# Nanobody mutations at the surface of a Knr4/Smi1-like protein

The target is a Knr4/Smi1-like domain-containing protein, possibly represented here by a single domain, and the binder is a nanobody (VHH).

Target sequence: MEDLIGTQEPQQRITDPAAAVHALERAIPGLVEHRRPEPAPVNWRLLEEGLGTRLPTDYKLLAALYPTFTLGDFLVVGLPAPGAEHRRLHGIRDDLEIVQDWWEADMSIGLRPHPAPGGLLPWAQSNQGDLFLWTTTTAEPDDWPVTVASRNGGWWNYLGGAVQFVAELIDGTLQPWELPPVRPEVIAHRH

Starting nanobody: EVQLVESGGGVVQPGRSLRLSCAASGFIFADRDMHWVRQAPGKGLEWIGWIMAEGPTFYNPSLKSLVTISRDDSTNTLYLQMNSLRAEDTAIYYCARGPIHRGRPIFDYWGKGTLVTVSS

Computed backbone of the complex, before any changes:
Amino acid sequence: MEDLIGTQEPQQRITDPAAAVHALERAIPGLVEHRRPEPAPVNWRLLEEGLGTRLPTDYKLLAALYPTFTLGDFLVVGLPAPGAEHRRLHGIRDDLEIVQDWWEADMSIGLRPHPAPGGLLPWAQSNQGDLFLWTTTTAEPDDWPVTVASRNGGWWNYLGGAVQFVAELIDGTLQPWELPPVRPEVIAHRH
Amino acid sequence: EVQLVESGGGVVQPGRSLRLSCAASGFIFADRDMHWVRQAPGKGLEWIGWIMAEGPTFYNPSLKSLVTISRDDSTNTLYLQMNSLRAEDTAIYYCARGPIHRGRPIFDYWGKGTLVTVSS
């Protein structure tokens, strides 16, 4: 089920979480102003047990360094906060219900929501109805590609990690099929 | 037993401001996204805006300068502040719970609504 309307490969997949975060920080000059002074002690056991899977290490590093943030009054990157992990879990479950509805209506290109094998697992959304997901293709979360479900019903894959995806979306190195240009303007949402 | 109860409606003169409230019960309000929606007489539903549990707030572009949505998680209350009211703002106003799907809100629970009439 990799035959969506398109698939993009980064020139090189960034496998080091710190390098991925640095790439994001270079793409978004104002992001570092919101960096936590200390890495946040997110309860990953609570989240991962609630989801039934481990999560990618680039996403975990990002959540340790930053609260949930919005880019360009458009893209919300949902990140768990210590003591509020269940809010992130509920948000993911709400989005999984949307993916389930899409599957039942034959609108998900044959992909099911996580926890089905190879299922879609949401990690970000736009205010226009786009979802940004992982396709959980293997038992190793760091290998999962990003999948975009656009508001217009278009689906496409990006064969890099989520943090690199956001960096390359902002800096223009990937082609944003069915997405508007996303400005690097940052609003951070602390709890 | 999810319940959403709107209040604060009534008759108001054009140019005035009005704040609506939505009291939520039967769920962990702080964990859920909330919306305001309205329906003018003889018209379809019009989405006003969305406030996420995690903080972001988004508005219908045509209403963005006229409305503000806020929430108080300690009292389980959602608010809609409306300014510079016009006769066309006459509608039943509803609060609702749920996410947005492909630009369309998908609500699992709705309130009964509160009527706002803007009239001189």

Residues are numbered sequentially along each chain, without an antibody numbering scheme. The target's site spans helices bearing H86, R87, R88, H90, D94, D95, I98 and W102, strands bearing T70, V76, Q125 and H189, and neighbouring loops. The nanobody meets it mainly through its three binding loops, CDR1, CDR2 and CDR3.

All structures and binding effects described here are computed predictions, not laboratory measurements. Each round makes one mutation in the template, meaning the best design so far, and compares the result with that template.

Round 1. Mutating P to S at position 56, in CDR2, is predicted to be deleterious, so the template stays as it is. The proline rests against the target's V76 and H189, while the serine variant cannot be placed reliably. Proline probably offers both a nonpolar surface and a stiff backbone, which serine lacks.

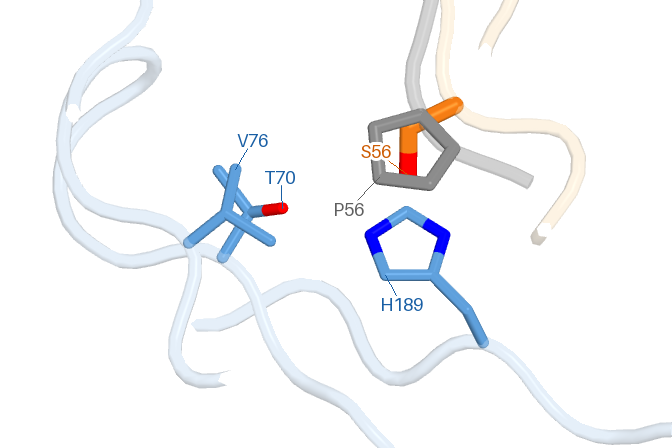
P to S at position 56, with the variant laid onto the template's pose, showing the old side chain in gray, the new one in orange and target T70, V76 and H189 in blue. Dashes in these pictures mark polar contacts in a single prediction; the description keeps to bonds found in a majority of the models.

Round 2. With D to Y at position 31, in CDR1, predicted affinity rises, and Y31 enters the template. Aspartate makes a hydrogen bond to target H86 and a salt bridge to R87, and also touches H90. Tyrosine gives up those polar bonds and lies against all three residues. Elsewhere, binder E54 gains packing with target R87 and R88, binder F58 reaches target D73, and binder W50 leaves target Q125. A broad aromatic ring may suit these flat histidine and arginine groups better than a small charged side chain does.

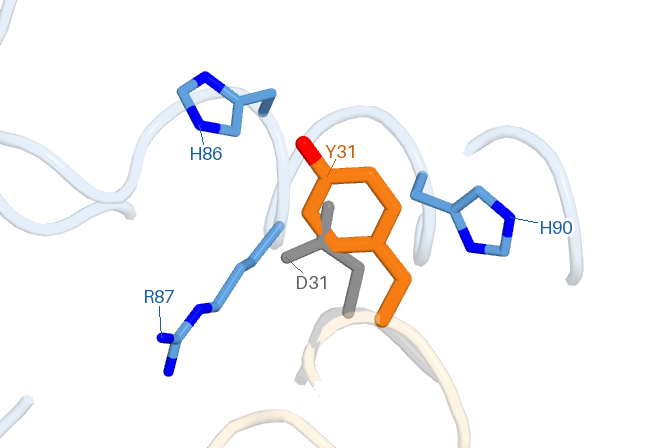
D to Y at position 31, beside target H86, R87 and H90.

Round 3. The variant carrying G to Q at position 103, in CDR3, is expected to be a weaker binder and is set aside. Glycine forms a backbone-to-backbone hydrogen bond with target Q128. Glutamine loses it and only grazes target W102, M107 and R151. Having no side chain may be what lets the two backbones meet.

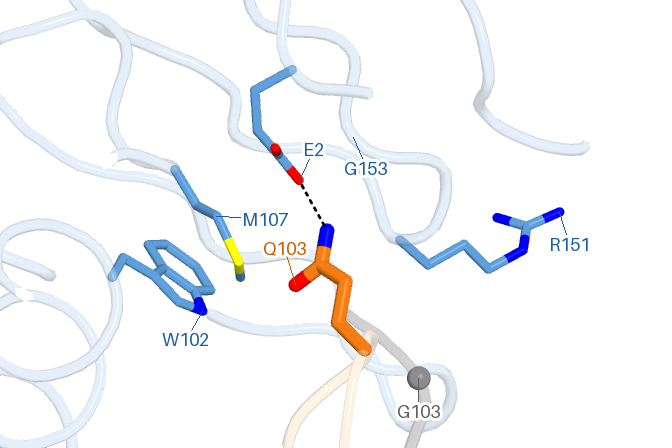
G to Q at position 103, with the old binder laid onto the new pose, near target E2, W102, M107, R151 and G153.

Round 4. Changing E to Q at position 54, in CDR2, makes predicted affinity fall sharply, so glutamate stays. It lies against target R87 and R88 and forms a salt bridge with the latter. The glutamine variant has no dependable modelled position. Because the two side chains are nearly the same size, the lost negative charge is the likely cause.

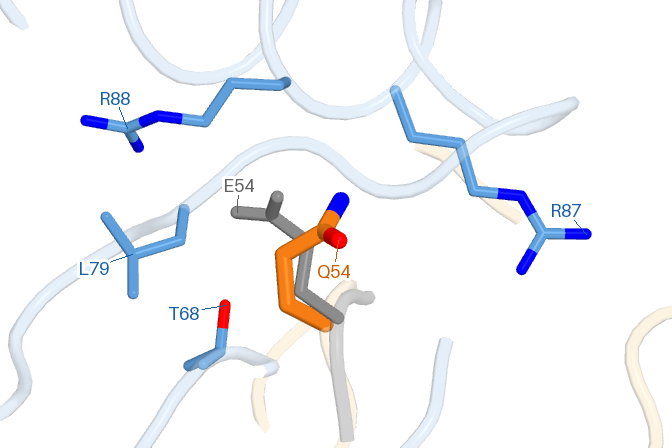
E to Q at position 54, with target T68, L79, R87 and R88.

Round 5. R to Y at position 32, in CDR1, is predicted to be beneficial and is carried forward. Although the arginine pairs with target D94 in the starting design, in this template it merely brushes target H90. Tyrosine both packs against that histidine and hydrogen-bonds to it. The backbone of binder Y31 also gains a hydrogen bond to H90, and binder A53 meets target R87, though the binder's own D73 loses its salt bridge to that arginine. A closer fit around the histidine seems to outweigh the loss.

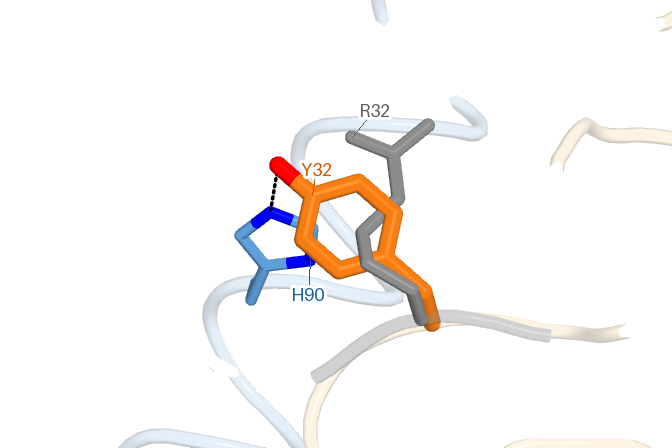
R to Y at position 32, next to target H90.

Round 6. Y to T at position 31 gives what is expected to be a much weaker binder, and the template keeps tyrosine. Y31 covers target H86, R87 and H90 while its backbone bonds to H90, whereas the threonine variant yields no trustworthy arrangement. A short, branched side chain probably cannot span this patch.

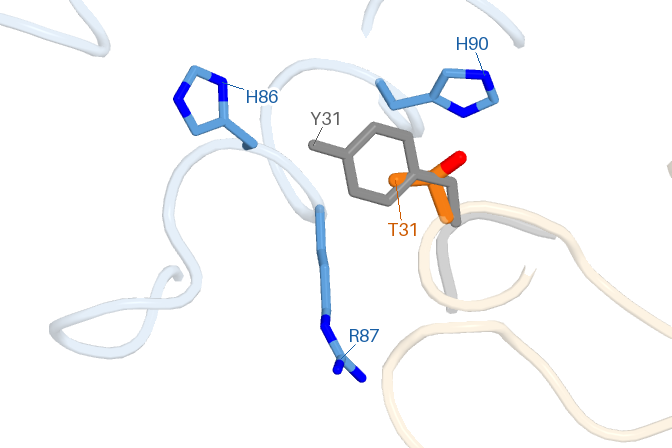
Y to T at position 31, with target H86, R87 and H90.

Round 7. Predicted affinity falls steeply with F to H at position 58, in CDR2, and the mutation is dropped. Phenylalanine sits among target T70, D73, V76 and N127. The histidine variant's placement is too uncertain for its contacts to be read. Its smaller, more polar ring is plausibly a poor substitute against the valine.

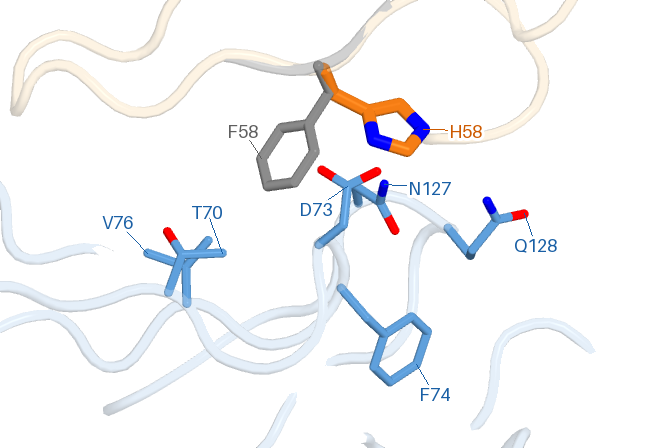
F to H at position 58, with the variant laid onto the template's pose, among target T70, D73, F74, V76, N127 and Q128.

Round 8. E to D at position 54 is predicted to be deleterious, leaving the template unchanged. Aspartate forms salt bridges with both target R87 and R88 and touches T68, but it loses glutamate's packing against the arginines. Charge alone therefore appears insufficient, and glutamate's extra methylene group may supply useful reach and contact surface.

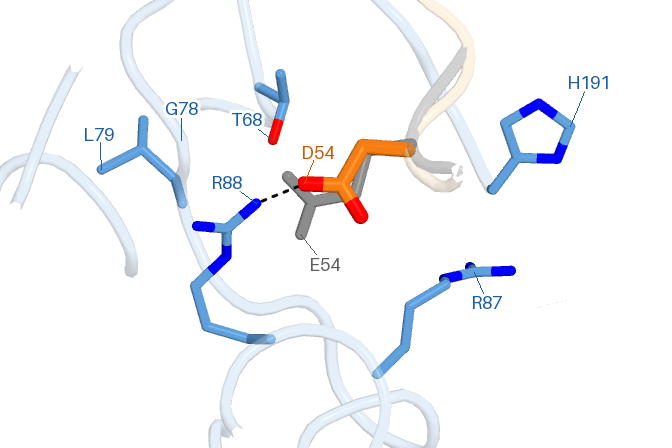
E to D at position 54, surrounded by target T68, G78, L79, R87, R88 and H191.

Round 9. After P to Y at position 56, the nanobody is expected to be a far weaker binder, so proline is retained. Its fit against target V76 and H189 gives way to a complex that cannot be modelled with confidence. Since both small serine and large tyrosine fare poorly, proline's particular shape or backbone restraint probably matters.

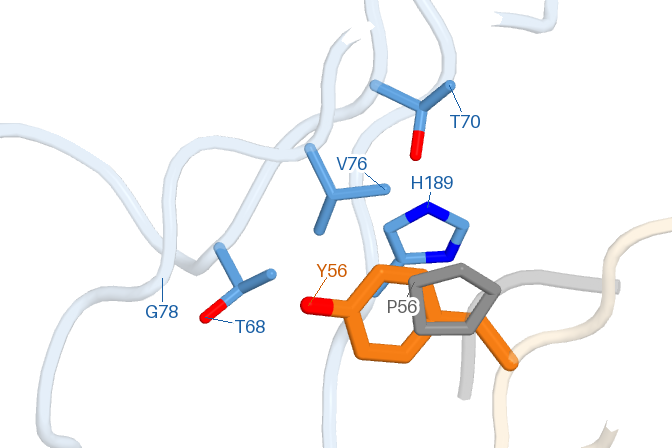
P to Y at position 56, near target T68, T70, V76, G78 and H189.

Round 10. For H to M at position 101, in CDR3, predicted affinity falls, and the mutation is not kept. Histidine leans on target W102 and hydrogen-bonds to it, while methionine contacts target I98 instead. Binder P56 gains a contact with target T68, and binder D73 regains its salt bridge to target R87. These additions apparently do not make up for leaving the tryptophan.

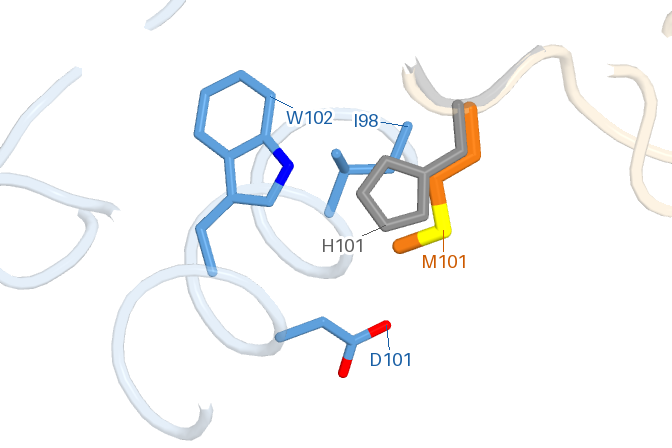
H to M at position 101, with the target's I98, D101 and W102.

Round 11. H to V at position 101 is expected to give a stronger binder, which becomes the template. Valine forfeits the hydrogen bond but nestles against both target I98 and W102, and neighbouring binder I100 gains contact with target Q128. Set beside methionine, this suggests that hydrophobicity needs the right shape, here a compact, branched group that touches both residues.

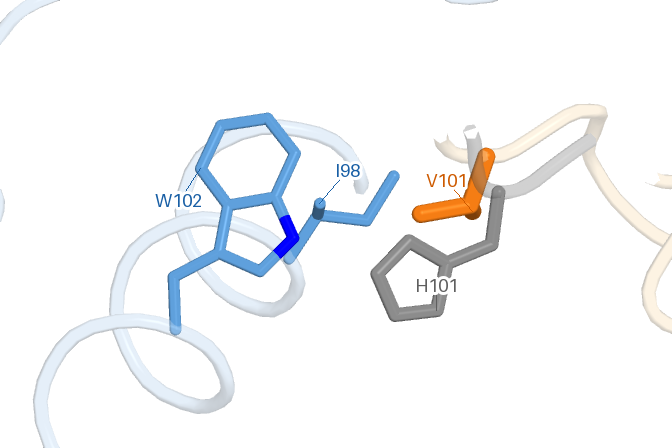
H to V at position 101, beside target I98 and W102.

Round 12. Predicted affinity rises with P to R at position 99, in CDR3, and R99 joins the template. Proline contacts only target I98. Arginine keeps that contact and adds a salt bridge to target D95 and a hydrogen bond to Q125. Its hydrocarbon stem and charged tip seem well matched to a spot where nonpolar and acidic residues adjoin.

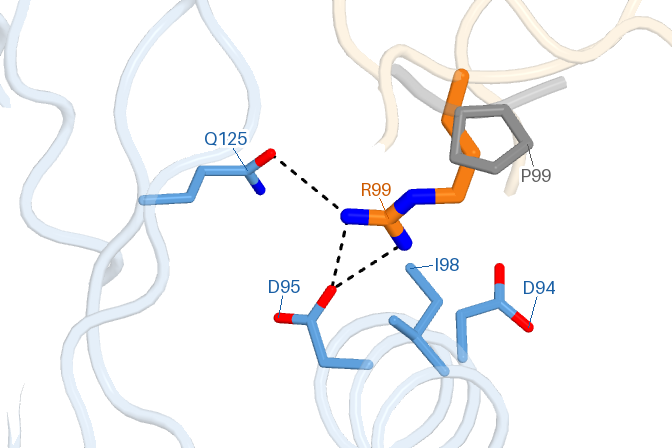
P to R at position 99, with target D94, D95, I98 and Q125.

Round 13. Mutating Y to S at position 31 is predicted to be deleterious, so tyrosine remains. Serine preserves the packing and backbone hydrogen bond with target H90 but no longer reaches H86 or R87. Binder Y32 also loses its hydrogen bond to H90, although binder D73 pairs with target R87 again. As with aspartate and threonine, a small side chain seems unable to replace the ring's broad coverage.

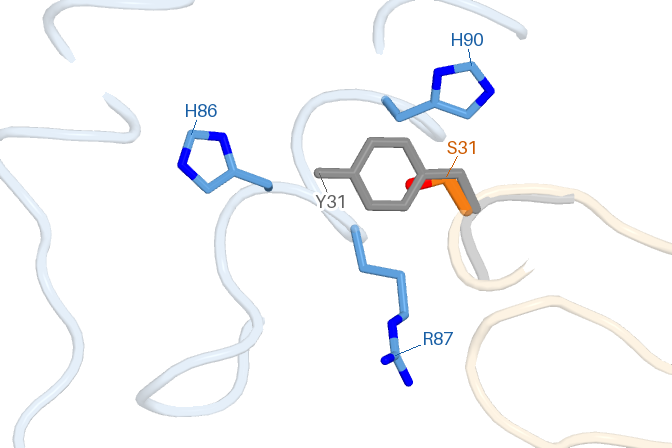
Y to S at position 31, near target H86, R87 and H90.

Round 14. With R to Y at position 99, predicted affinity falls a long way, and the template keeps arginine. Tyrosine makes no consistent contact with the target, giving up the links to D95, I98 and Q125. Binder R102 also loses a hydrogen bond to the backbone of target M107. The rigid, uncharged ring probably cannot follow arginine's path to the acidic partner.

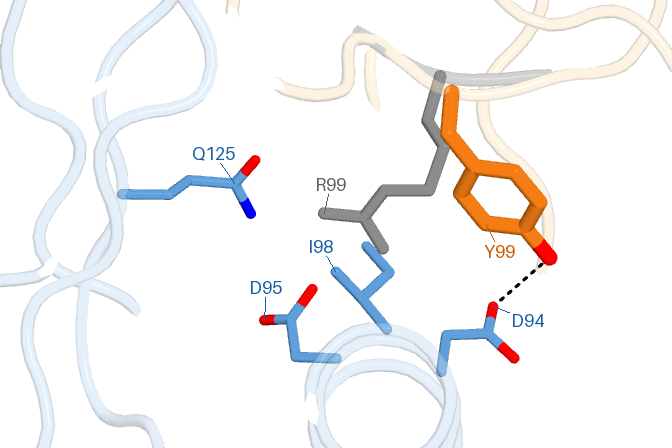
R to Y at position 99, with target D94, D95, I98 and Q125.

Round 15. The variant with E to Y at position 54 is expected to be a weaker binder and is discarded. Tyrosine trades glutamate's contacts with target R87 and R88 for packing against T68 and V76 and a hydrogen bond to Q125. Binder D73 gains a salt bridge to target R87, but binder A53 leaves that arginine and binder Y31 loses its backbone bond to target H90. The new contacts seem a poor exchange for those along the helix.

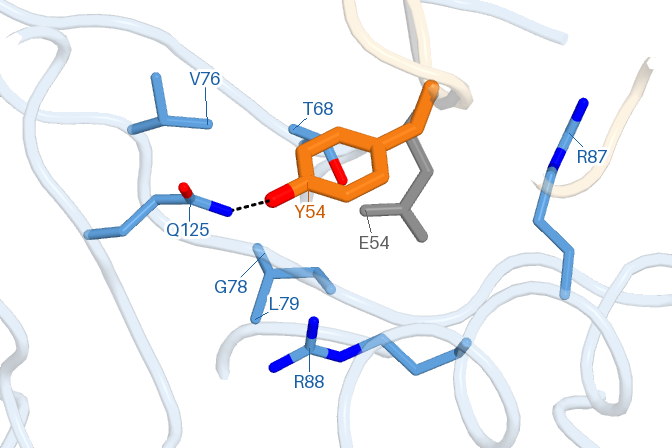
E to Y at position 54, among target T68, V76, G78, L79, R87, R88 and Q125.

Round 16. E to Q at position 54, now made in the current template, is predicted to be deleterious and is not adopted. The drop is milder than in round 4. Glutamine touches target T68 and loses the contacts with R87 and R88, while binder D73 pairs with target R87. Binder R99 swaps its salt bridge with target D95 for a hydrogen bond to the backbone of D94. The result again points to a need for negative charge at position 54.

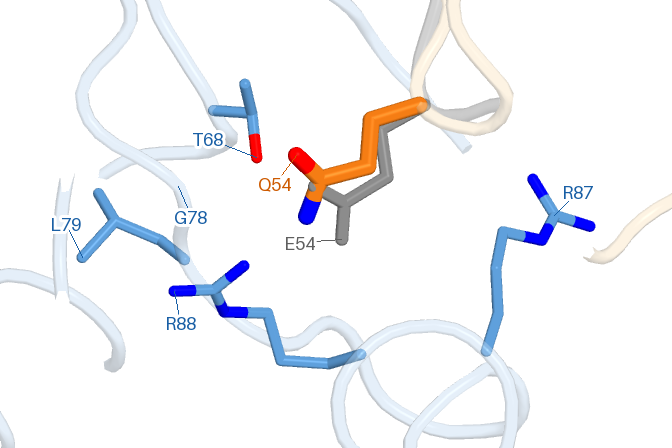
E to Q at position 54, beside target T68, G78, L79, R87 and R88.

The best design overall is the template from round 12, which is expected to be a far stronger binder than the starting nanobody. It combines D to Y at position 31, R to Y at position 32, P to R at position 99 and H to V at position 101.

Final nanobody: EVQLVESGGGVVQPGRSLRLSCAASGFIFAYYDMHWVRQAPGKGLEWIGWIMAEGPTFYNPSLKSLVTISRDDSTNTLYLQMNSLRAEDTAIYYCARGRIVRGRPIFDYWGKGTLVTVSS

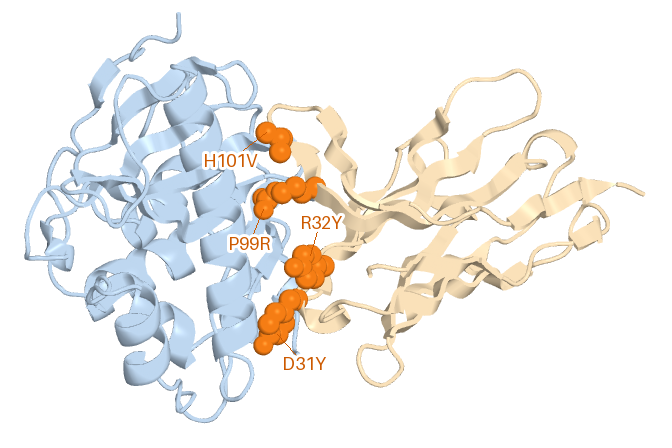
The whole final complex, with the target in pale blue, the binder in pale orange and the side chains that differ from the start as orange spheres.

Against this target, the predictions favor tyrosines at binder positions 31 and 32, the first covering target H86, R87 and H90 and the second hydrogen-bonding to H90. In CDR2 they favor glutamate at 54, with both the charge and the length to engage target R87 and R88, together with proline at 56 and phenylalanine at 58 around target V76. In CDR3 they favor arginine at 99 to reach target D95 and Q125, a compact valine at 101 beside target I98, and glycine at 103 for the backbone bond to target Q128. Binder W50, M52, K64 and R102 also contact the target, but no mutation tests their importance.

The predictions argue against small residues at binder position 31, a shortened or neutral side chain at 54, serine or tyrosine at 56, histidine at 58, tyrosine at 99, methionine at 101 and glutamine at 103. Across the site they favor side chains that match both the local shape and the local chemistry, and an added salt bridge or hydrogen bond can fail to help when packing is lost to make it.